A protein surface made of β-strands and short loops poses a mixed chemical problem. Exposed backbone groups need hydrogen-bond partners at the right angles, nonpolar side chains need cover, and nearby aspartates are costly to pull away from water. The target here, a blue (type 1) copper domain-containing protein from Burkholderiales, presents such a surface to an antibody Fv.

Target sequence: MRFDPPDLTVARGDHVVWINKDLFPHTATSDAKAFDSRDIAPDASWSHVVRETGRYMYSCTLHPTMHAVLNVR

Starting design: VH: QVQLVQSGAEVKKPGASVKVSCKASGYTFNYYYIHWVRQAPGQGLEWMGYIRLYDGETNYHQNFKDRVTMTRDTSISTAYMELSRLRSDDTAVYYCARSLSMFVTTGGFDPWGQGTTVTVSS VL: DIVMSQSPSSLSASVGDRVTITCKSSQSLSSSNGKHNFLAWYQQKPGKSPKLLIYWAIFRASGVPDRFSGSGSGTDFTLTISSLQPEDFATYYCQQFRNGYTFGQGTKLEIK

In silico complex, binder last:
Amino acid sequence: MRFDPPDLTVARGDHVVWINKDLFPHTATSDAKAFDSRDIAPDASWSHVVRETGRYMYSCTLHPTMHAVLNVR
Amino acid sequence: QVQLVQSGAEVKKPGASVKVSCKASGYTFNYYYIHWVRQAPGQGLEWMGYIRLYDGETNYHQNFKDRVTMTRDTSISTAYMELSRLRSDDTAVYYCARSLSMFVTTGGFDPWGQGTTVTVSS
Amino acid sequence: DIVMSQSPSSLSASVGDRVTITCKSSQSLSSSNGKHNFLAWYQQKPGKSPKLLIYWAIFRASGVPDRFSGSGSGTDFTLTISSLQPEDFATYYCQQFRNGYTFGQGTKLEIK
Repeated sequence: MRFDPPDLTVARGDHVVWINKDLFPHTATSDAKAFDSRDIAPDASWSHVVRETGRYMYSCTLHPTMHAVLNVR
Repeated sequence: QVQLVQSGAEVKKPGASVKVSCKASGYTFNYYYIHWVRQAPGQGLEWMGYIRLYDGETNYHQNFKDRVTMTRDTSISTAYMELSRLRSDDTAVYYCARSLSMFVTTGGFDPWGQGTTVTVSS
Repeated sequence: DIVMSQSPSSLSASVGDRVTITCKSSQSLSSSNGKHNFLAWYQQKPGKSPKLLIYWAIFRASGVPDRFSGSGSGTDFTLTISSLQPEDFATYYCQQFRNGYTFGQGTKLEIK
């Protein structure tokens, strides 16, 4: 189980979609509380738009070893 | 600045093979997928398959499964598509295109390479 | 394969017209919670590679003018050009990525 890609770069205003392809729930939760998907059920989706540039570290709160970075340019 | 640059046009005889390259620049190569899509003259777009650049895992459309091989060389940020046992109806423009993963993505193919014309004739 | 059917196959329109192109899929393209549809639209000008216009059925790609919009869900999708410009002469393709990857047959837009 991992975020794929573990390091994604997007532009301000892009809609980033998380799709859960596993058989368990996941979250996409920013370390700095900039976003939190809450539970994303299997085969469900959640999206977010980041308006400010920056480097946003996030993880799955249900699986502590799952980490990723969203870079917004 | 994100670019995919493909190798030049090829003329081949039936029964031969062709190998098209797709060189990436302006991003971290191995976090993405490279798709190959072809377009016969006057026709639409036909998806051939992808390679996951992180580990080289491939997924081929059933129509090409026994004739296509997709590879990459991460040291030079280049993906390759080889099509064997060519026939005249393989004459087409072959594109490479980038996608993100299916887990976290903006969706769609962006960017596309400029295309490589492959002509198969007697 | 999920089959993608576009209509019309071709059309002619004048600068300033509102143009709609439809795309139907043989299976639903929705995520299980219905929030997103696995559909993209591309523009291809003669002699050029395709260019991404719309992703996730409704979002414009970076640099795409506001006159382009996507709508629809499930199996029925529409690309709209609200005020046609001379540079919009092209062929337009829809593409599903819900299960495998399949393109519609294309819609050729000619400008009078």

All structures and outcomes below come from computational prediction and assessment of the interface, not from measurement. HC and LC mark the binder's heavy and light chains, each numbered sequentially rather than by an antibody scheme.

In the starting model, CDR-H3 pairs its backbone with target Asp4, Val17 and Ile19. CDR-L1 lies along target Pro42 to Ser47, while the CDR-L2 region covers target His15, Val17 and Ile19. Each mutant is made from the best design so far and compared with it.

## Mutant 1: LC His36→Tyr

LC His36 rests against target Val17, Ser45, Trp46 and Ser47, and hydrogen-bonds to both serines. With tyrosine here, the mutant ranks far worse and is dropped. No reliable binding pose emerges, so its contacts are unknown. The longer phenol probably cannot fit where the compact imidazole reaches the serines.

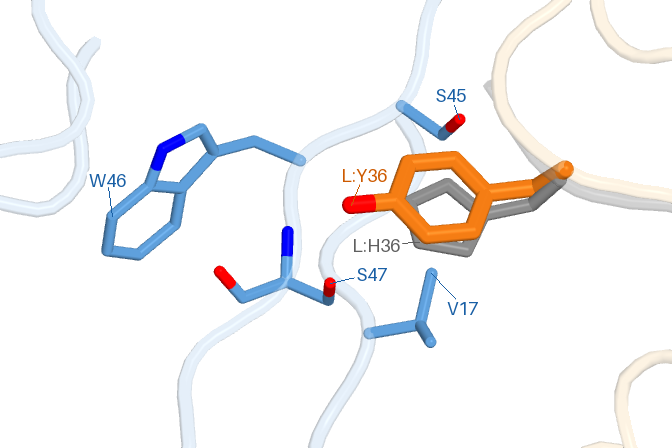
LC His36→Tyr laid onto the earlier design's pose, with the old side chain gray, the new one orange, and target Val17, Ser45, Trp46 and Ser47 blue. Each close-up shows one of several predicted models, with close polar atoms joined by dashes; the text follows the consensus of the predictions, so the two can differ.

## Mutant 2: HC Phe103→Met + LC Phe59→Trp

HC Phe103 touches target Asp4 and Lys21 and pairs its backbone with Ile19. LC Phe59 lies against target His15. The modelled interface improves, and both mutations are carried forward.

The methionine keeps the contacts with target Asp4 and Ile19. The tryptophan covers target His15 and Val17 and hydrogen-bonds to the histidine, while HC Val104 gains contact with target Leu8. An indole offers more surface and an NH donor, a plausible advantage, though neither mutation is tested alone.

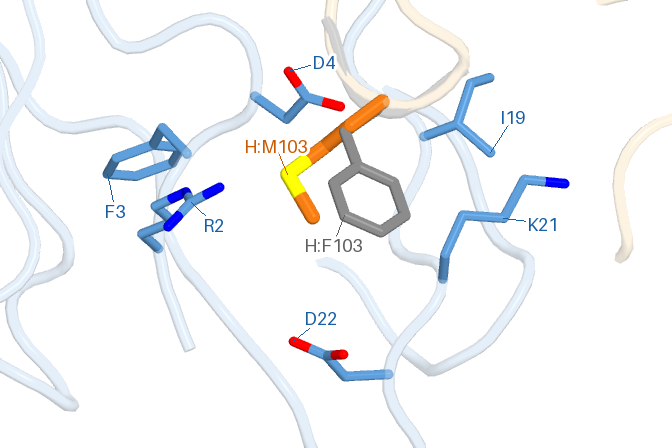
HC Phe103→Met near target Asp4, Ile19 and Lys21.

## Mutant 3: HC Val104→Thr

HC Val104 contacts target Leu8 and Trp18 and makes a backbone hydrogen bond with Asp4. The ranking is essentially unchanged, so valine stays. Threonine reproduces these contacts, presumably because it has nearly the same branched shape.

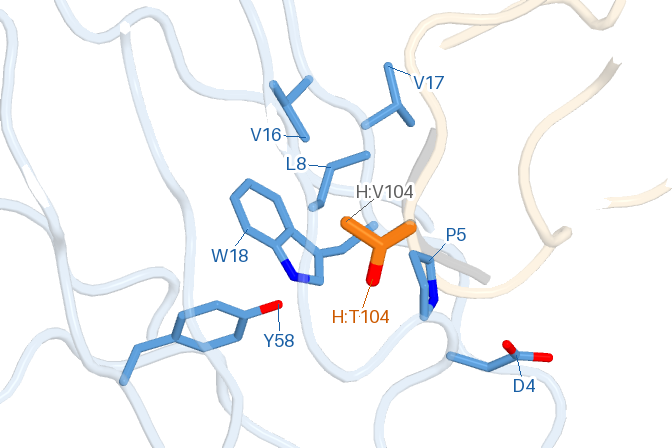
HC Val104→Thr with target Asp4, Leu8 and Trp18.

## Mutant 4: LC His36→Tyr + LC Trp59→Leu

LC His36 bonds to target Ser45 and Ser47, and LC Trp59 covers target His15 and Val17. Replacing both is predicted to destabilize the complex severely, and neither mutation is kept. The pose is too uncertain to read. Since the tyrosine is already very damaging alone, this says little about the leucine.

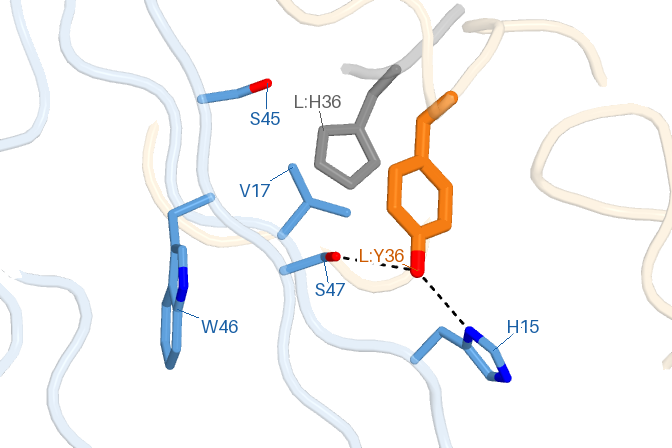
LC His36→Tyr beside target Val17, Ser45, Trp46 and Ser47.

## Mutant 5: LC Phe38→His

LC Phe38 sits against target Ile19. The mutant ranks about level with the best design so far, which keeps phenylalanine. Histidine only grazes the isoleucine, while LC Ser31 gains contact with target Ala44. Either the lost packing is minor or the gain offsets it.

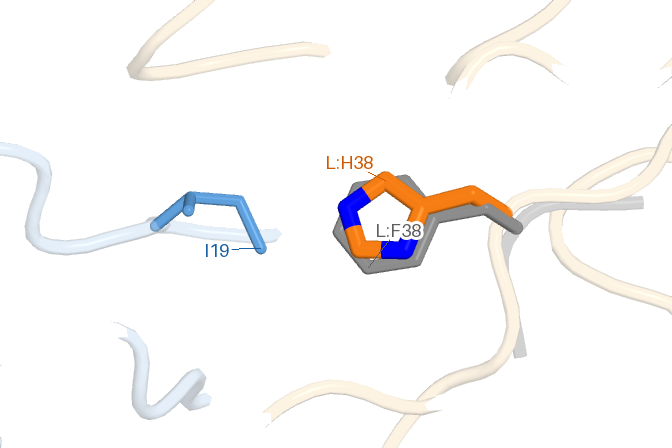
LC Phe38→His next to target Ile19.

## Mutant 6: LC Tyr55→Phe

LC Tyr55, a framework residue, leans on target His15 and hydrogen-bonds to its backbone. Without the hydroxyl the modelled interface deteriorates, so tyrosine stays.

Phenylalanine hardly reaches the histidine. HC Tyr54 also loses a hydrogen bond to target Arg2 and HC Val104 loses target Leu8, although HC Met103 now touches target Arg2. The hydroxyl likely anchors the ring and helps set the binder's position.

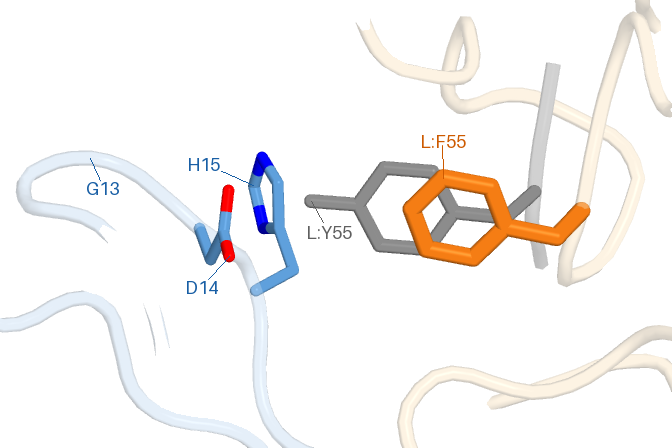
LC Tyr55→Phe with target Gly13, Asp14 and His15.

## Mutant 7: HC Thr106→His + LC Ser32→His

HC Thr106 skims target Val10 and Asp14 to Val16. LC Ser32 hydrogen-bonds to the backbone of target Pro42, Asp43 and Ala44. The pair makes no appreciable difference to the ranking and is set aside.

HC His106 settles against target Val10, while LC His32 retains only the packing and main-chain bond with target Asp43. New packing at one site may balance lost hydrogen bonds at the other.

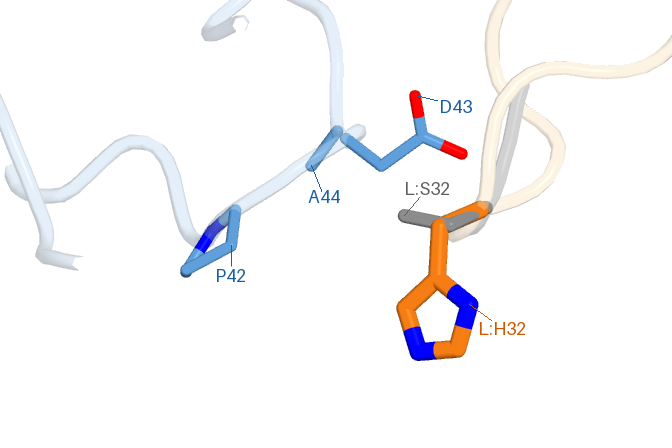
LC Ser32→His beside target Pro42, Asp43 and Ala44.

## Mutant 8: HC Leu100→Asp + HC Met103→Phe

HC Leu100 contacts target Leu8, and HC Met103 touches target Asp4 and pairs with the Ile19 backbone. Predicted stability stays about the same, and the best design so far stands.

The restored phenylalanine makes the same contacts as methionine. The aspartate scarcely meets target Leu8, HC Tyr31 loses target Pro6, and HC Tyr54 loses its bond to target Arg2. The contacts do not explain why these losses cost so little.

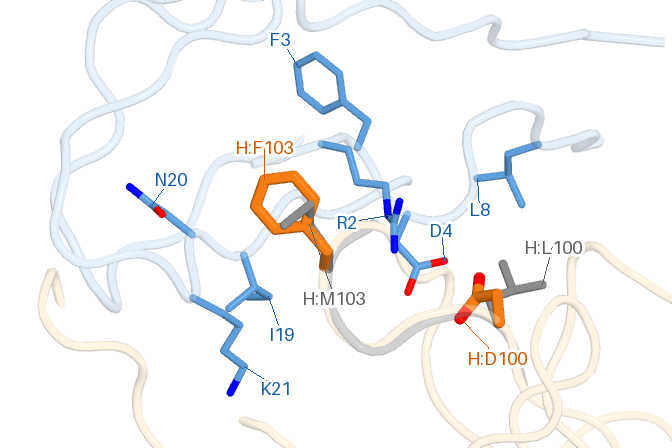
HC Leu100→Asp + HC Met103→Phe with target Arg2, Asp4, Leu8 and Ile19.

## Mutant 9: HC Ser101→Ile + HC Val104→Phe

Both original residues hydrogen-bond to the backbone of target Asp4, and the valine also contacts target Leu8 and Trp18. This mutant ranks roughly the same and is not adopted.

The isoleucine has no consistent contact, and the phenylalanine only brushes target Val16 and Val17. HC Met103 and HC Thr105 lose their backbone bonds to target Ile19 and Val17. The added bulk seems to displace CDR-H3, which leaves the unchanged ranking unexplained.

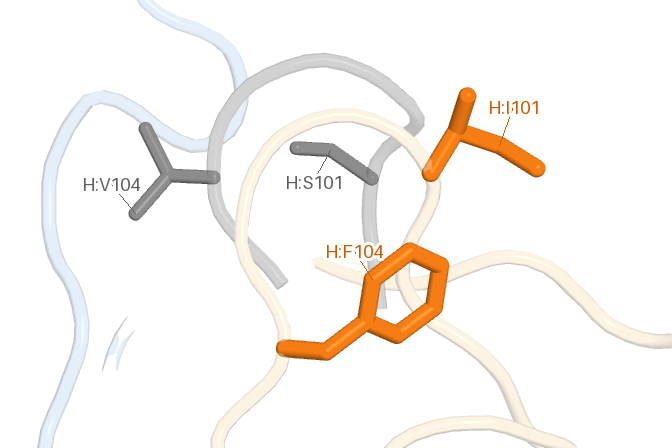
HC Ser101→Ile + HC Val104→Phe, with the old binder laid onto the new pose and no target residue near enough to draw.

## Mutant 10: LC Trp59→Met

LC Trp59 spans target His15 and Val17 and hydrogen-bonds to the histidine. The modelled interface deteriorates sharply, so tryptophan remains. No dependable pose is found. Because the starting phenylalanine supports a pose without that hydrogen bond, the likelier problem is the loss of a flat, rigid ring.

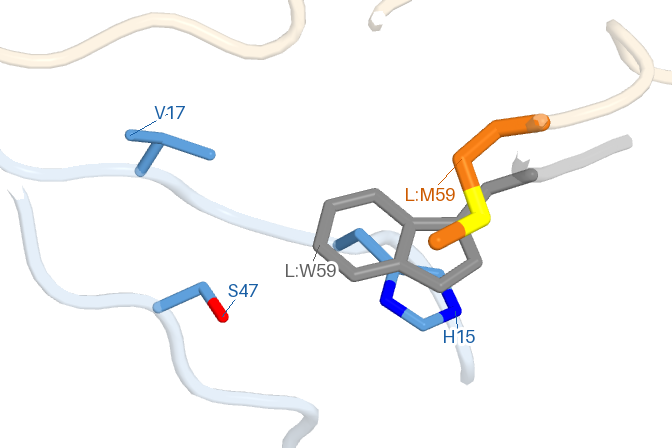
LC Trp59→Met near target His15, Val17 and Ser47.

## Mutant 11: HC Tyr33→Asp + LC Asn33→Thr

HC Tyr33 lightly touches target Asp4. LC Asn33 rests on target Ala44 and bonds to the Ser45 backbone. The mutant ranks far worse and is discarded, with no trustworthy pose. The new aspartate may repel target Asp4, or threonine may be too short to replace the amide's hydrogen bond. The two effects cannot be separated.

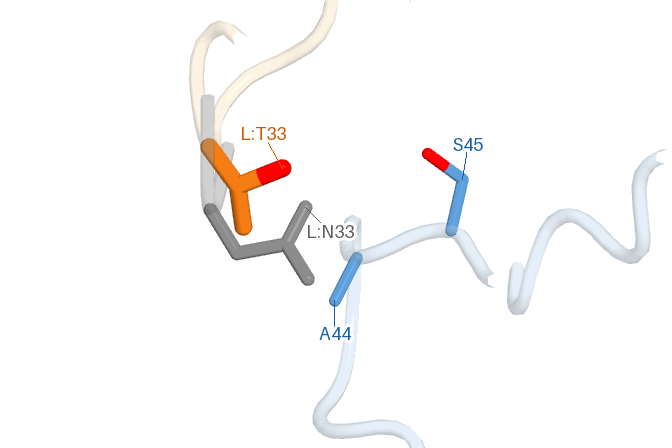
LC Asn33→Thr with target Ala44 and Ser45.

## Mutant 12: LC Asn33→Tyr + LC Trp59→Ser

LC Asn33 meets target Ala44 and Ser45, while LC Trp59 meets target His15 and Val17. Together the mutations are predicted to destabilize the complex greatly, and both are dropped. The model cannot place the binder with confidence. Losing the aromatic ring at LC 59 could be enough, so the tyrosine's share is unknown.

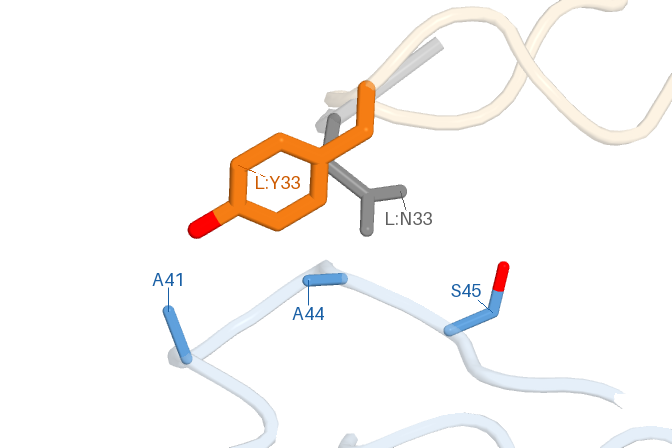
LC Asn33→Tyr near target Ala41, Ala44 and Ser45.

## Mutant 13: LC Ser31→Thr

LC Ser31 hydrogen-bonds to target Ser45. With threonine, the mutant ranks better and becomes the best design so far.

The hydrogen bond survives, and the side chain now fits against target Ala44 and Ser45. The extra methyl group probably adds packing without sacrificing the hydroxyl. LC Arg98 also no longer lies close to the like charge of target Lys21, which may help.

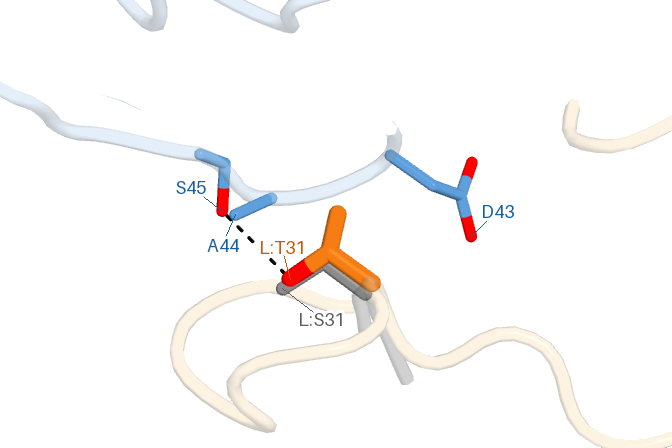
LC Ser31→Thr beside target Asp43, Ala44 and Ser45.

## Mutant 14: HC Thr105→Ile + LC Arg98→Tyr

HC Thr105 pairs its backbone with target Val17, and LC Arg98 forms a salt bridge with target Asp43. The modelled interface deteriorates badly, and neither mutation is retained.

Isoleucine keeps the backbone bond, but tyrosine finds no lasting partner. Contacts with target Asp4, Asp14 and Ala44 are lost elsewhere, although LC Trp59 regains its hydrogen bond to target His15, which comes and goes between models. The missing salt bridge is the likeliest cause, but isoleucine may contribute.

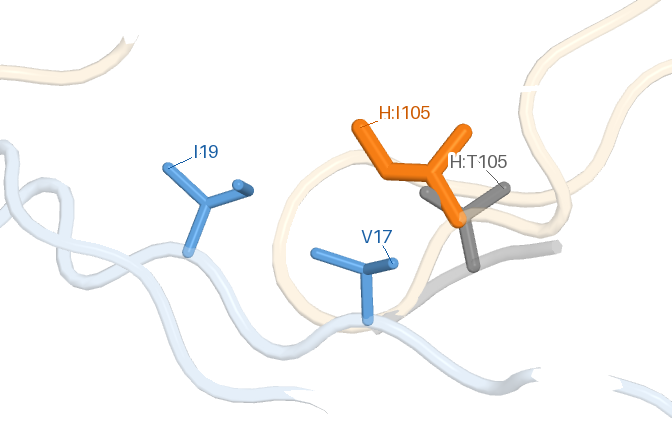
HC Thr105→Ile with target Val17 and Ile19.

## Mutant 15: HC Phe29→Ser + HC Thr105→Ser

HC Phe29 has no regular contact with the target, while HC Thr105 makes its backbone bond to target Val17. The pair is predicted to stabilize the complex, and both mutations are kept.

HC Ser29 just reaches target Asp7, and HC Ser105 preserves the backbone bond. LC Trp59 recovers its bond to target His15, but HC Tyr33 loses one to target Asp4 and LC Arg98 again approaches target Lys21. Smaller side chains may let the loops settle, although the contacts give no clear explanation and neither mutation can claim the gain.

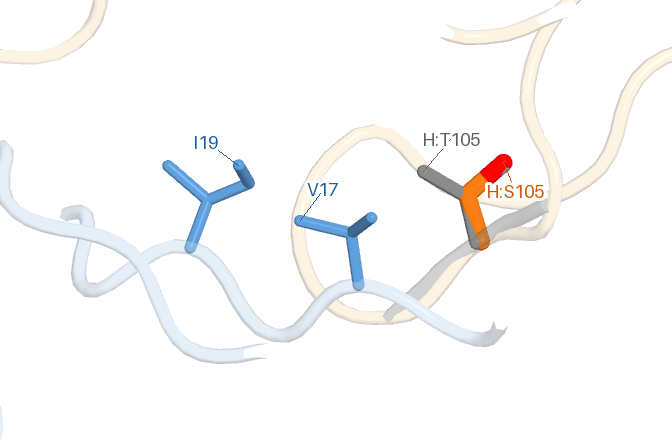
HC Thr105→Ser with target Val17 and Ile19.

## Mutant 16: HC Val104→Ile

HC Val104 now contacts target Trp18 and pairs with the Asp4 backbone. The ranking hardly moves, and valine stays. Isoleucine keeps these interactions and adds packing against target Phe3 and Asp4, which suggests that extra contact here is worth little.

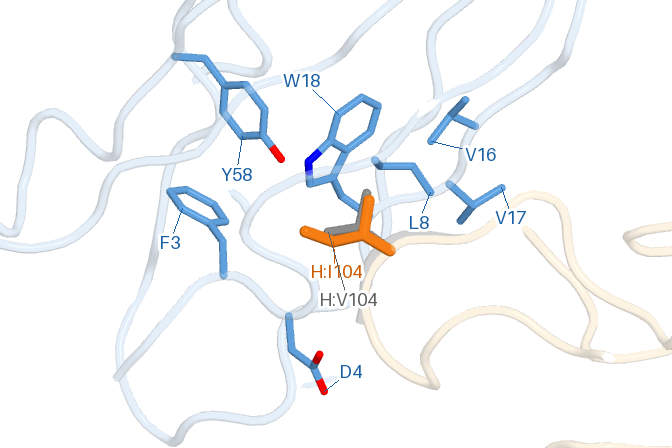
HC Val104→Ile among target Phe3, Asp4 and Trp18.

## What the predictions favor

The best design overall is mutant 15, which carries HC Phe29→Ser + HC Phe103→Met + HC Thr105→Ser + LC Ser31→Thr + LC Phe59→Trp. It ranks far better than the start, and its interface is predicted with moderate confidence.

Final design: VH: QVQLVQSGAEVKKPGASVKVSCKASGYTSNYYYIHWVRQAPGQGLEWMGYIRLYDGETNYHQNFKDRVTMTRDTSISTAYMELSRLRSDDTAVYYCARSLSMMVSTGGFDPWGQGTTVTVSS VL: DIVMSQSPSSLSASVGDRVTITCKSSQSLSTSNGKHNFLAWYQQKPGKSPKLLIYWAIWRASGVPDRFSGSGSGTDFTLTISSLQPEDFATYYCQQFRNGYTFGQGTKLEIK

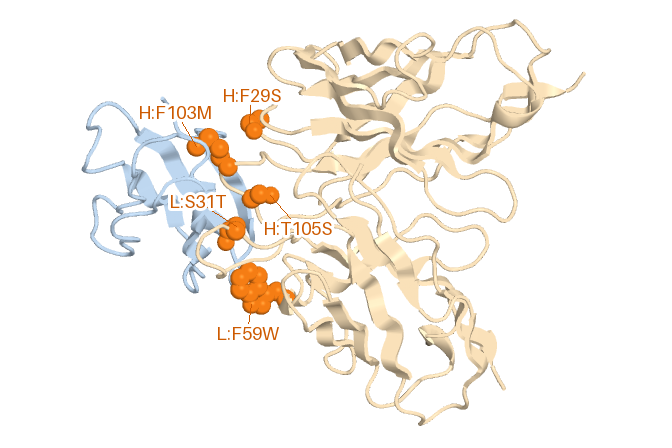
The whole final complex, with the target pale blue, the binder pale orange and the side chains that differ from the start as orange spheres.

The clearest predicted preferences lie in the light chain. They favor histidine at LC 36 to bond with target Ser45 and Ser47, tyrosine at LC 55 to reach the target His15 backbone, and an aromatic ring at LC 59, with tryptophan covering target His15 and Val17. At LC 31, threonine combines a hydrogen bond with close packing. Asparagine at LC 33 and arginine at LC 98, opposite target Asp43, also seem worth keeping, though that evidence comes from paired mutations.

CDR-H3 meets target Asp4, Val17 and Ile19 largely through its backbone, and its side chains appear more forgiving. The models accept methionine or phenylalanine at HC 103, valine, threonine or isoleucine at HC 104, and a small serine or threonine at HC 105.

The predictions argue against tyrosine at LC 36, removing the LC 55 hydroxyl, and giving up the LC 59 ring. More tentatively, they disfavor breaking the salt bridge or putting an acid at HC 33, near target Asp4. They favor modest additions of light-chain packing that leave the existing polar contacts intact.